The site on this archaeal STAS domain-containing protein mixes grease with charge. Its largely helical surface sets L53, L56, P84, P85 and Y92 beside the acids D60, E88, E89, E95 and E96, so a binder has to cover the hydrophobic side chains without leaving carboxylates stranded. All structures and outcomes here come from computation, and none from a bench measurement.

Target sequence: MYKLEFLGDNNFYLKVIGNFPPTVAETFKDEFLKKTEDLDSFSVIVDLSNADLVRLSSIDIILDLLKENNKKLTKSAYIIIHNPPLSEELKYVIEEAKSPKRKIVKSLKEAKKWIGIKDVIIHREDSE

Starting nanobody: EVQLVESGGGLVQAGGSLRLSCVASGIDVEKYLMAWYRQPPGNERDWVATIIRDYISYADSVKGRFTVSRDNAKNTLYLQMNSLEPEDTATYYCWDSADNIWGQGTLVTVSS

Backbone model:
């Protein structure tokens, strides 16, 4: 399952909860491409703090999306807390996407710093 | 039904080598992220290594001494352990990411 929130100023927040099966990955890919089709550029915070490891078939769908996004991506940050296999999975994905604009961080604060946003309230963070 | 069966554990002297196997059924090991974990006596399970297609990564504590490989025809994951130390004493598990399934484990004891 995922939650996608537009933060304004071409910034997005994606929260992944649990696993990310191929049908969900395709749904996300289609939604995100549609929401960004008229944008020249965007940045994304990807919150993986409640995510499970992802099937390789879903990784392939995600990789296609990331490769398409490289042209428009300003920066993205991936939040992972104390999950070495997930961190290694994501390092594999980032390396395959060949994008230095994508960074693994340990907190939302670090994510905001990396993409260059301030005082932005994220409603889908699961705090309320 | 997915099953993972580890084998190859035993008693070995420090500096020695062992090769662990994880035979899988009900899942193709080449299609998923697979991992080795270990649980030292009285401790939590620690991550040892991960394999994703041709991408292999290791915990710092085992890098340079342990090697993961996969035989797709036998649907088997291997962990070659060299230069073993007493701190490597643990029950070793393989794990599949698709079903969050663990094997029964194989005990490795490294004596000084």
């Amino acid at each position: 399952m995922y939650k996608l929130e537009f933060l304004g100023d071409n910034n997005f927040y994606l929260k992944v909860i649990g696993n990310f099966p191929p049908t969900v990955a395709e749904t996300f890919k289609d939604e995100f491409l549609k929401k960004t089709e008229d944008l020249d550029s965007f940045s994304v915070i990807v919150d993986l703090s409640n995510a499970d490891l992802v099937r390789l078939s879903s990784i392939d769908i995600i990789l296609d999306l990331l490769k398409e996004n490289n042209k428009k991506l300003t920066k993205s940050a991936y939040i992972i807390i104390h999950n070495p296999p997930l961190s290694e999975e994501l390092k594999y994905v980032i390396e395959e996407a060949k994008s230095p604009k994508r960074k693994i961080v340990k907190s939302l604060k670090e994510a905001k710093k990396w993409i260059g946003i301030k005082d932005v309230i994220i409603h889908r963070e699961d705090s309320e | 039904e997915v099953q993972l069966v580890e084998s190859g554990g035993g008693l070995v002297q420090a500096g020695g080598s062992l090769r662990l196997s994880c035979v899988a059924s009900g899942i193709d090991v080449e299609k998923y992220l697979m991992a080795w974990y270990r649980q030292p006596p009285g401790n939590e399970r620690d991550w040892v290594a991960t394999i994703i297609r041709d991408y292999i990564s290791y915990a710092d504590s085992v890098k340079g001494r342990f090697t993961v490989s996969r035989d797709n025809a036998k649907n088997t994951l291997y962990l070659q352990m060299n230069s073993l130390e007493p701190e490597d004493t643990a029950t070793y598990y393989c794990w599949d990411s698709a079903d969050n399934i663990w094997g029964q484990g194989t005990l490795v004891t490294v004596s000084s």

Numbering runs sequentially along each chain, without an antibody scheme. The nanobody's CDR2 puts I52 against target E89 and Y92, R53 in a salt bridge with D60, and Y55 and S57 in hydrogen bonds with E88. Framework W47 covers target P84 and P85, while the binder's L33, W95 and S97 gather around target L53. Each step is compared with the baseline, the best design so far.

## Step 1: A98G

Relative to the baseline, A98G is predicted to bind about the same. Neither alanine nor glycine at this CDR3 position holds a steady contact with the target, so the methyl group seems dispensable. The baseline keeps A98.

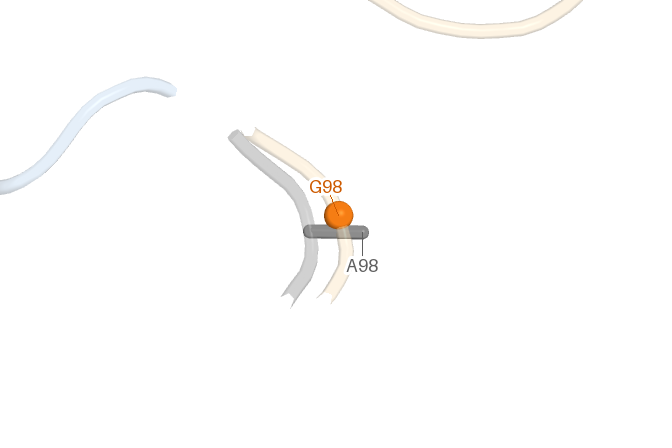
A98G, with no target residue near enough to draw; close-ups show the old side chain in gray, the new in orange and target residues in blue. Dashes in these pictures mark polar contacts in a single prediction; the text goes by what most predictions agree on, which may be fewer bonds.

## Step 2: R53D/Y55E

Following R53D/Y55E, the modelled complex is much less stable. These CDR2 residues had supplied the salt bridge to target D60 and hydrogen bonds to Y92 and E88. The variant cannot be placed reliably. Two new carboxylates facing an acidic surface suggest repulsion, though we cannot divide the blame. Both swaps are dropped.

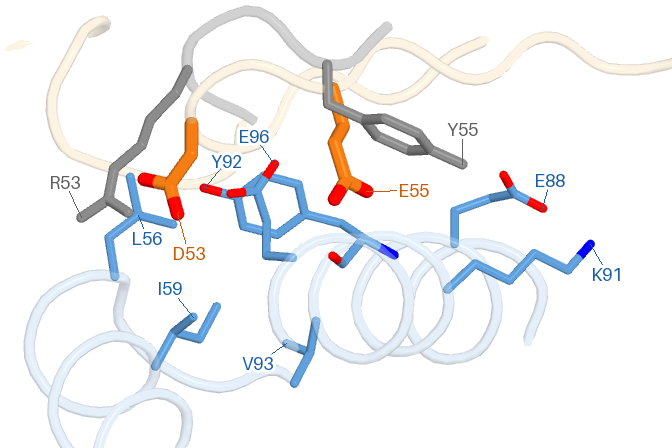
R53D/Y55E laid onto the earlier design's pose, near target L56, E88, Y92 and E96.

## Step 3: S57F/S97R

S57F/S97R against the baseline: weaker, by prediction. S57 in CDR2 had hydrogen-bonded to target E88, and S97 in CDR3 had rested on target L53. No trustworthy pose emerges. Either larger side chain could crowd the interface, and neither is kept.

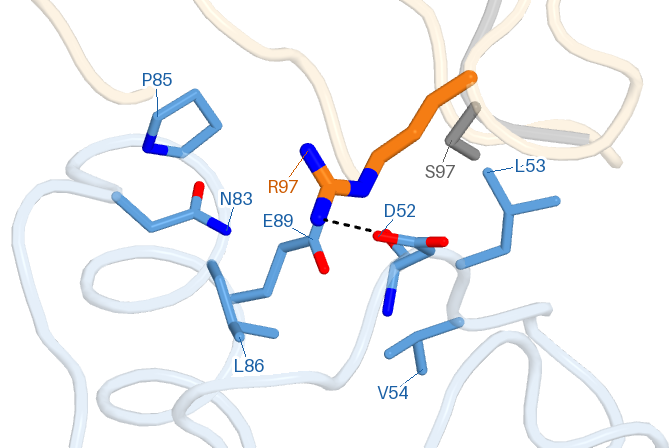
S97R among target D52, L53, V54 and E89.

## Step 4: S57G

The S57G variant's engagement with the target is predicted to intensify. Glycine gives up the hydrogen bond and only grazes target E88, but binder T50 now packs against that glutamate. Removing the side chain may let CDR2 settle more comfortably, which would outweigh one polar contact. This becomes the baseline.

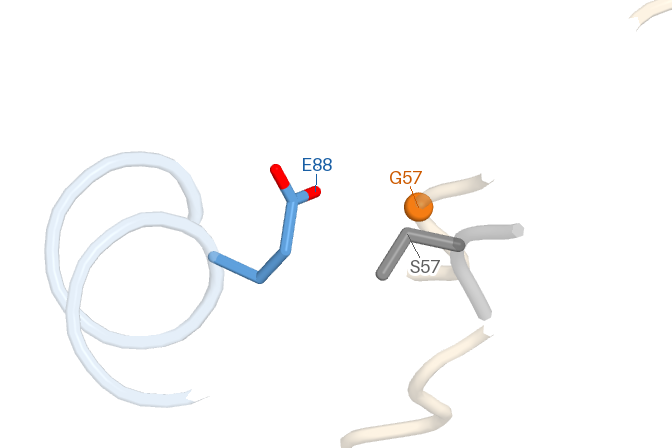
S57G beside target E88.

## Step 5: Y32H/Y55H

The computed binding outcome for Y32H/Y55H is a gain. Position 32 in CDR1 only brushes target L56, before and after. Binder Y55 had hydrogen-bonded to E88 and packed against E88, Y92 and E95. H55 keeps the E88 and Y92 contacts and adds hydrogen bonds to E95 and the E88 backbone, while binder R53 gains packing on Y92.

A compact ring with two nitrogens plausibly suits the space between these glutamates. The contacts point to H55, but the swaps are not tested separately, and both enter the baseline.

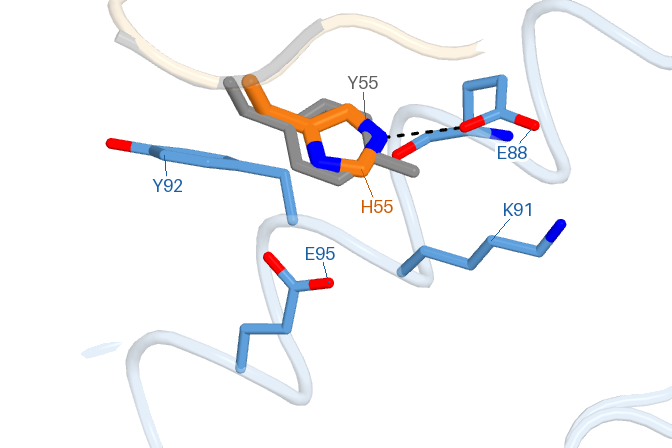
Y55H with target E88, K91, Y92 and E95.

## Step 6: I52S

I52S is predicted to destabilize the complex severely. In the baseline, this CDR2 isoleucine packs against target L56 and Y92. Serine still touches L56 and hydrogen-bonds to E89, but loses Y92, as does binder R53. Binder T50 leaves E88 and joins L33 and Y37 on target P85. The interface appears to shift without its hydrophobic support, so I52 stays.

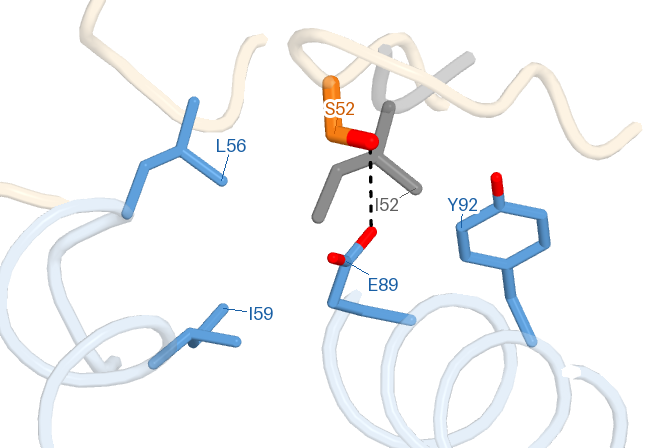
I52S amid target L56, I59, E89 and Y92.

## Step 7: H32Y/I56E

Compared with the baseline, H32Y/I56E is expected to bind worse. The restored tyrosine only skims target R55 and L56. Binder I56, in CDR2, had no steady contact, and its replacement brings a carboxylate to the edge of target E88. Binder L33 and S97 gain some packing, but H55 loses its hydrogen bond to E95. Like charges may be responsible, although the reversion could contribute. Neither swap carries forward.

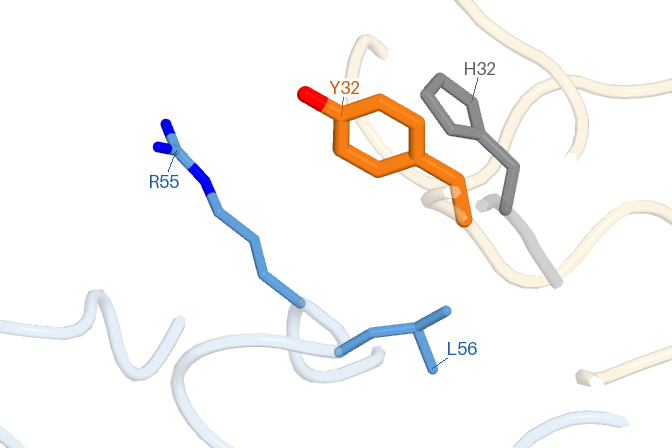
H32Y near target R55 and L56.

## Step 8: G57R

After G57R, the predicted complex is far less stable. Arginine might look like a natural partner for target E88, which the glycine only grazes, yet no reliable pose is found. Given the earlier benefit of removing serine, room probably matters more than charge here. G57 remains.

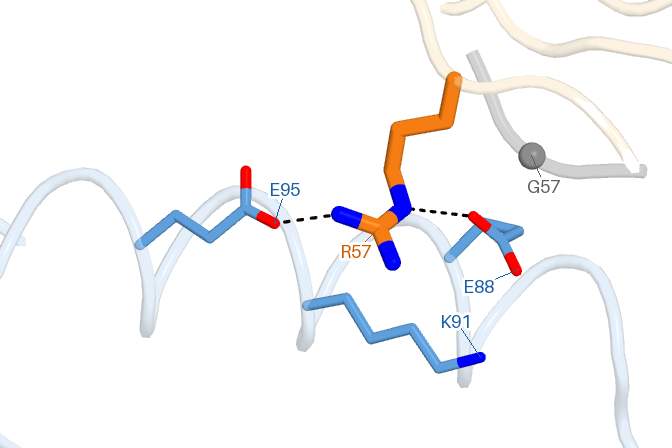
G57R with target E88, K91 and E95.

## Step 9: T50W

T50W versus the baseline: much weaker in the prediction. The small CDR2 threonine had fitted against target E88, and with tryptophan the binder has no convincing placement. The indole is probably too large for this spot, and the swap is discarded.

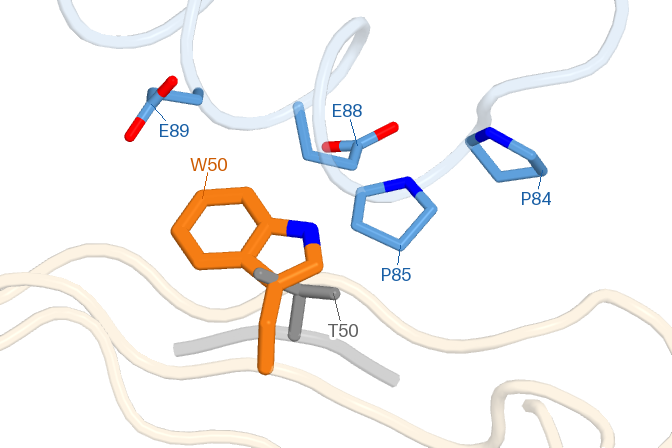
T50W near target P84, P85, E88 and E89.

## Step 10: R53N

With R53N, predicted engagement fades. Asparagine preserves the packing and hydrogen bond with target Y92, but loses the D60 salt bridge and the contact with L56. Binder H55 also lets go of E95. Arginine's reach and positive charge both seem useful, so it stays.

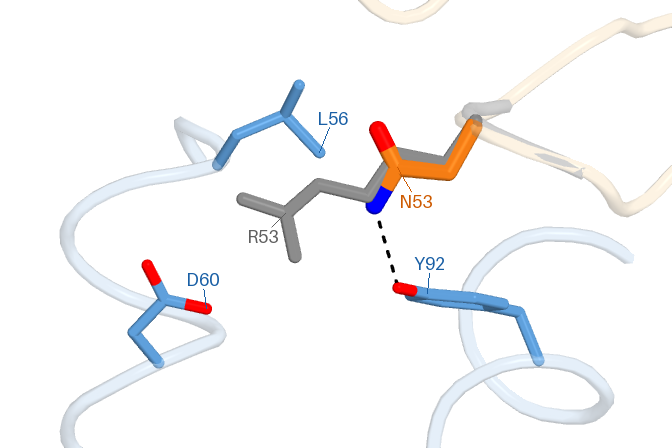
R53N with target L56, D60 and Y92.

## Step 11: G57S/A98F

For G57S/A98F, the predicted binding outcome is a large loss. Serine recovers its hydrogen bond to target E88, and F98 packs on target R55, which alanine hardly reached. Meanwhile binder T50 loses its E88 packing, and H55 loses both hydrogen bonds to that residue. This fits serine displacing more useful contacts, though phenylalanine's share is unknown. The baseline stands.

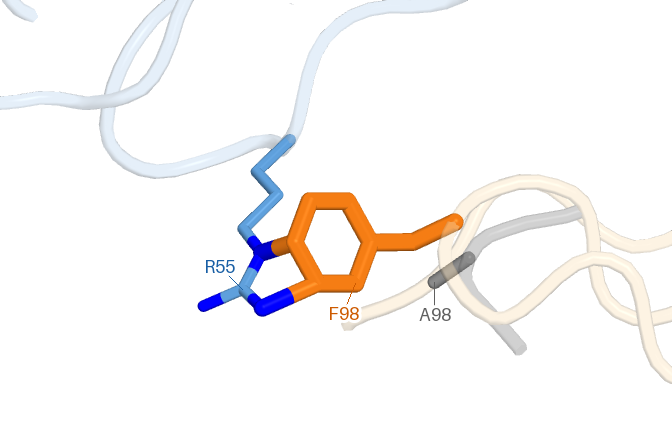
A98F beside target R55.

## Step 12: I52W

I52W strongly destabilizes the modelled complex. Tryptophan keeps the contacts with target L56 and Y92 and adds I59 and E89, but binder R53 comes off L56 and H55 loses its bond to E95. The ring seems to win its extra contacts by pushing its neighbours out of position. Isoleucine is retained.

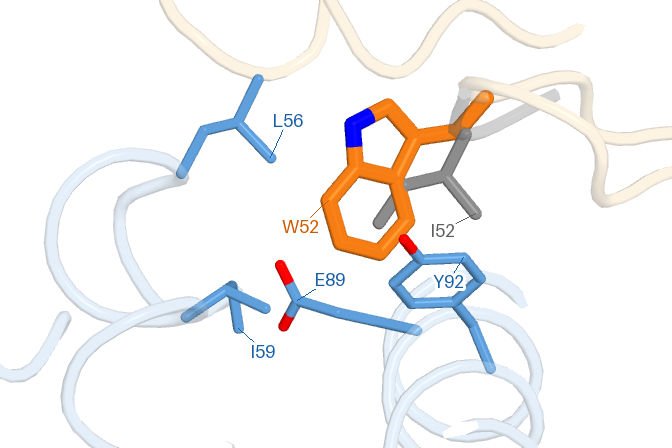
I52W among target L56, I59, E89 and Y92.

## Step 13: K31L

K31L is predicted to bind about as well as the baseline. Lysine and leucine alike make only glancing contact with target L56, so this CDR1 position probably lies too far out for added hydrophobicity to pay. K31 stays.

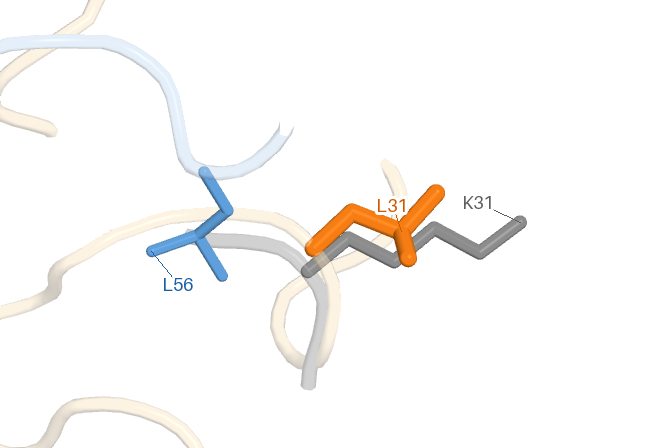
K31L near target L56.

## Step 14: S97R

With S97R alone, the complex is predicted to be less stable. Serine lightly touches target L53, whereas arginine packs on V54 instead. A long, charged side chain may suit this hydrophobic edge poorly, but the contacts offer no clear explanation. The swap is not kept.

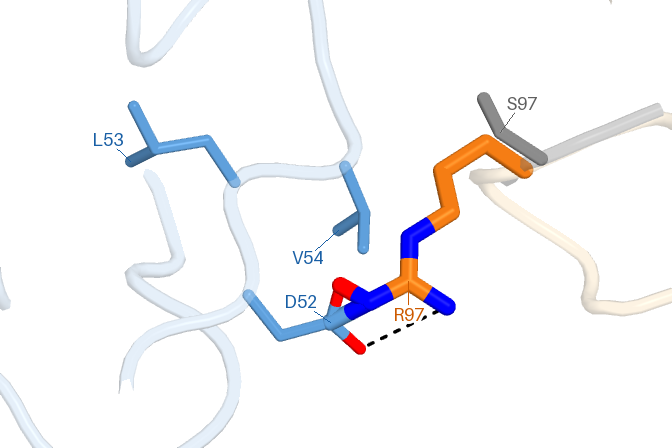
S97R with target D52, L53 and V54.

## Step 15: G57D

G57D against the baseline: far weaker, as computed. No dependable pose results. Aspartate would add bulk where glycine does best, along with a negative charge next to target E88. Glycine stays.

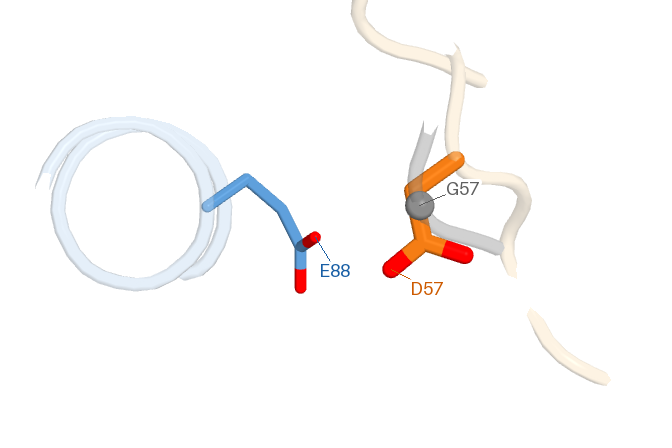
G57D beside target E88.

## Step 16: I52E

The I52E variant's predicted engagement falls away sharply, and the binder cannot be placed with confidence. Glutamate would trade the hydrophobic packing on target L56 and Y92 for a partly buried charge near E89, a likely penalty. I52 is kept.

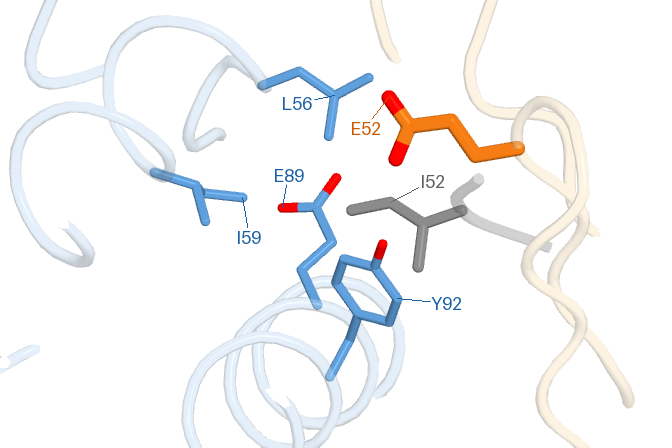
I52E near target L56, I59, E89 and Y92.

## What the target wants

The best design is the one from step 5, carrying Y32H/Y55H/S57G. It is predicted to bind far better than the start, and its modelled interface is moderately confident.

Final nanobody: EVQLVESGGGLVQAGGSLRLSCVASGIDVEKHLMAWYRQPPGNERDWVATIIRDHIGYADSVKGRFTVSRDNAKNTLYLQMNSLEPEDTATYYCWDSADNIWGQGTLVTVSS

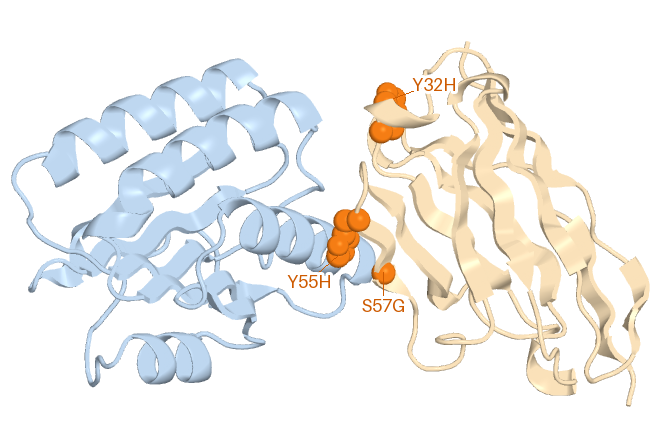
The whole final complex, with the target pale blue, the binder pale orange and the side chains that differ from the start as orange spheres.

The predictions favor a closely fitted CDR2. Binder position 52 wants a medium-sized hydrophobe against target L56 and Y92, with isoleucine well ahead of serine, tryptophan and glutamate. Position 53 wants a long cation that reaches D60. Histidine at 55 links E88 and E95 while packing on Y92, although its benefit is seen only together with H32. Around target E88, the preference is for small residues: threonine at 50 and glycine at 57.

The binder's L33, W47 and W95 complete the interface over target L53, P84 and P85, but their importance is untested. The single swaps at binder positions 31 and 98 make little difference.

The predictions argue against extra bulk at 50, 52 and 57, and against arginine at 97. Every variant that adds an acid to CDR2 also fares worse, and the binder's D54 already sits close to target E96. Above all, they favor preserving the fit of the whole loop, since a swap that gains contacts of its own can cost its neighbours more.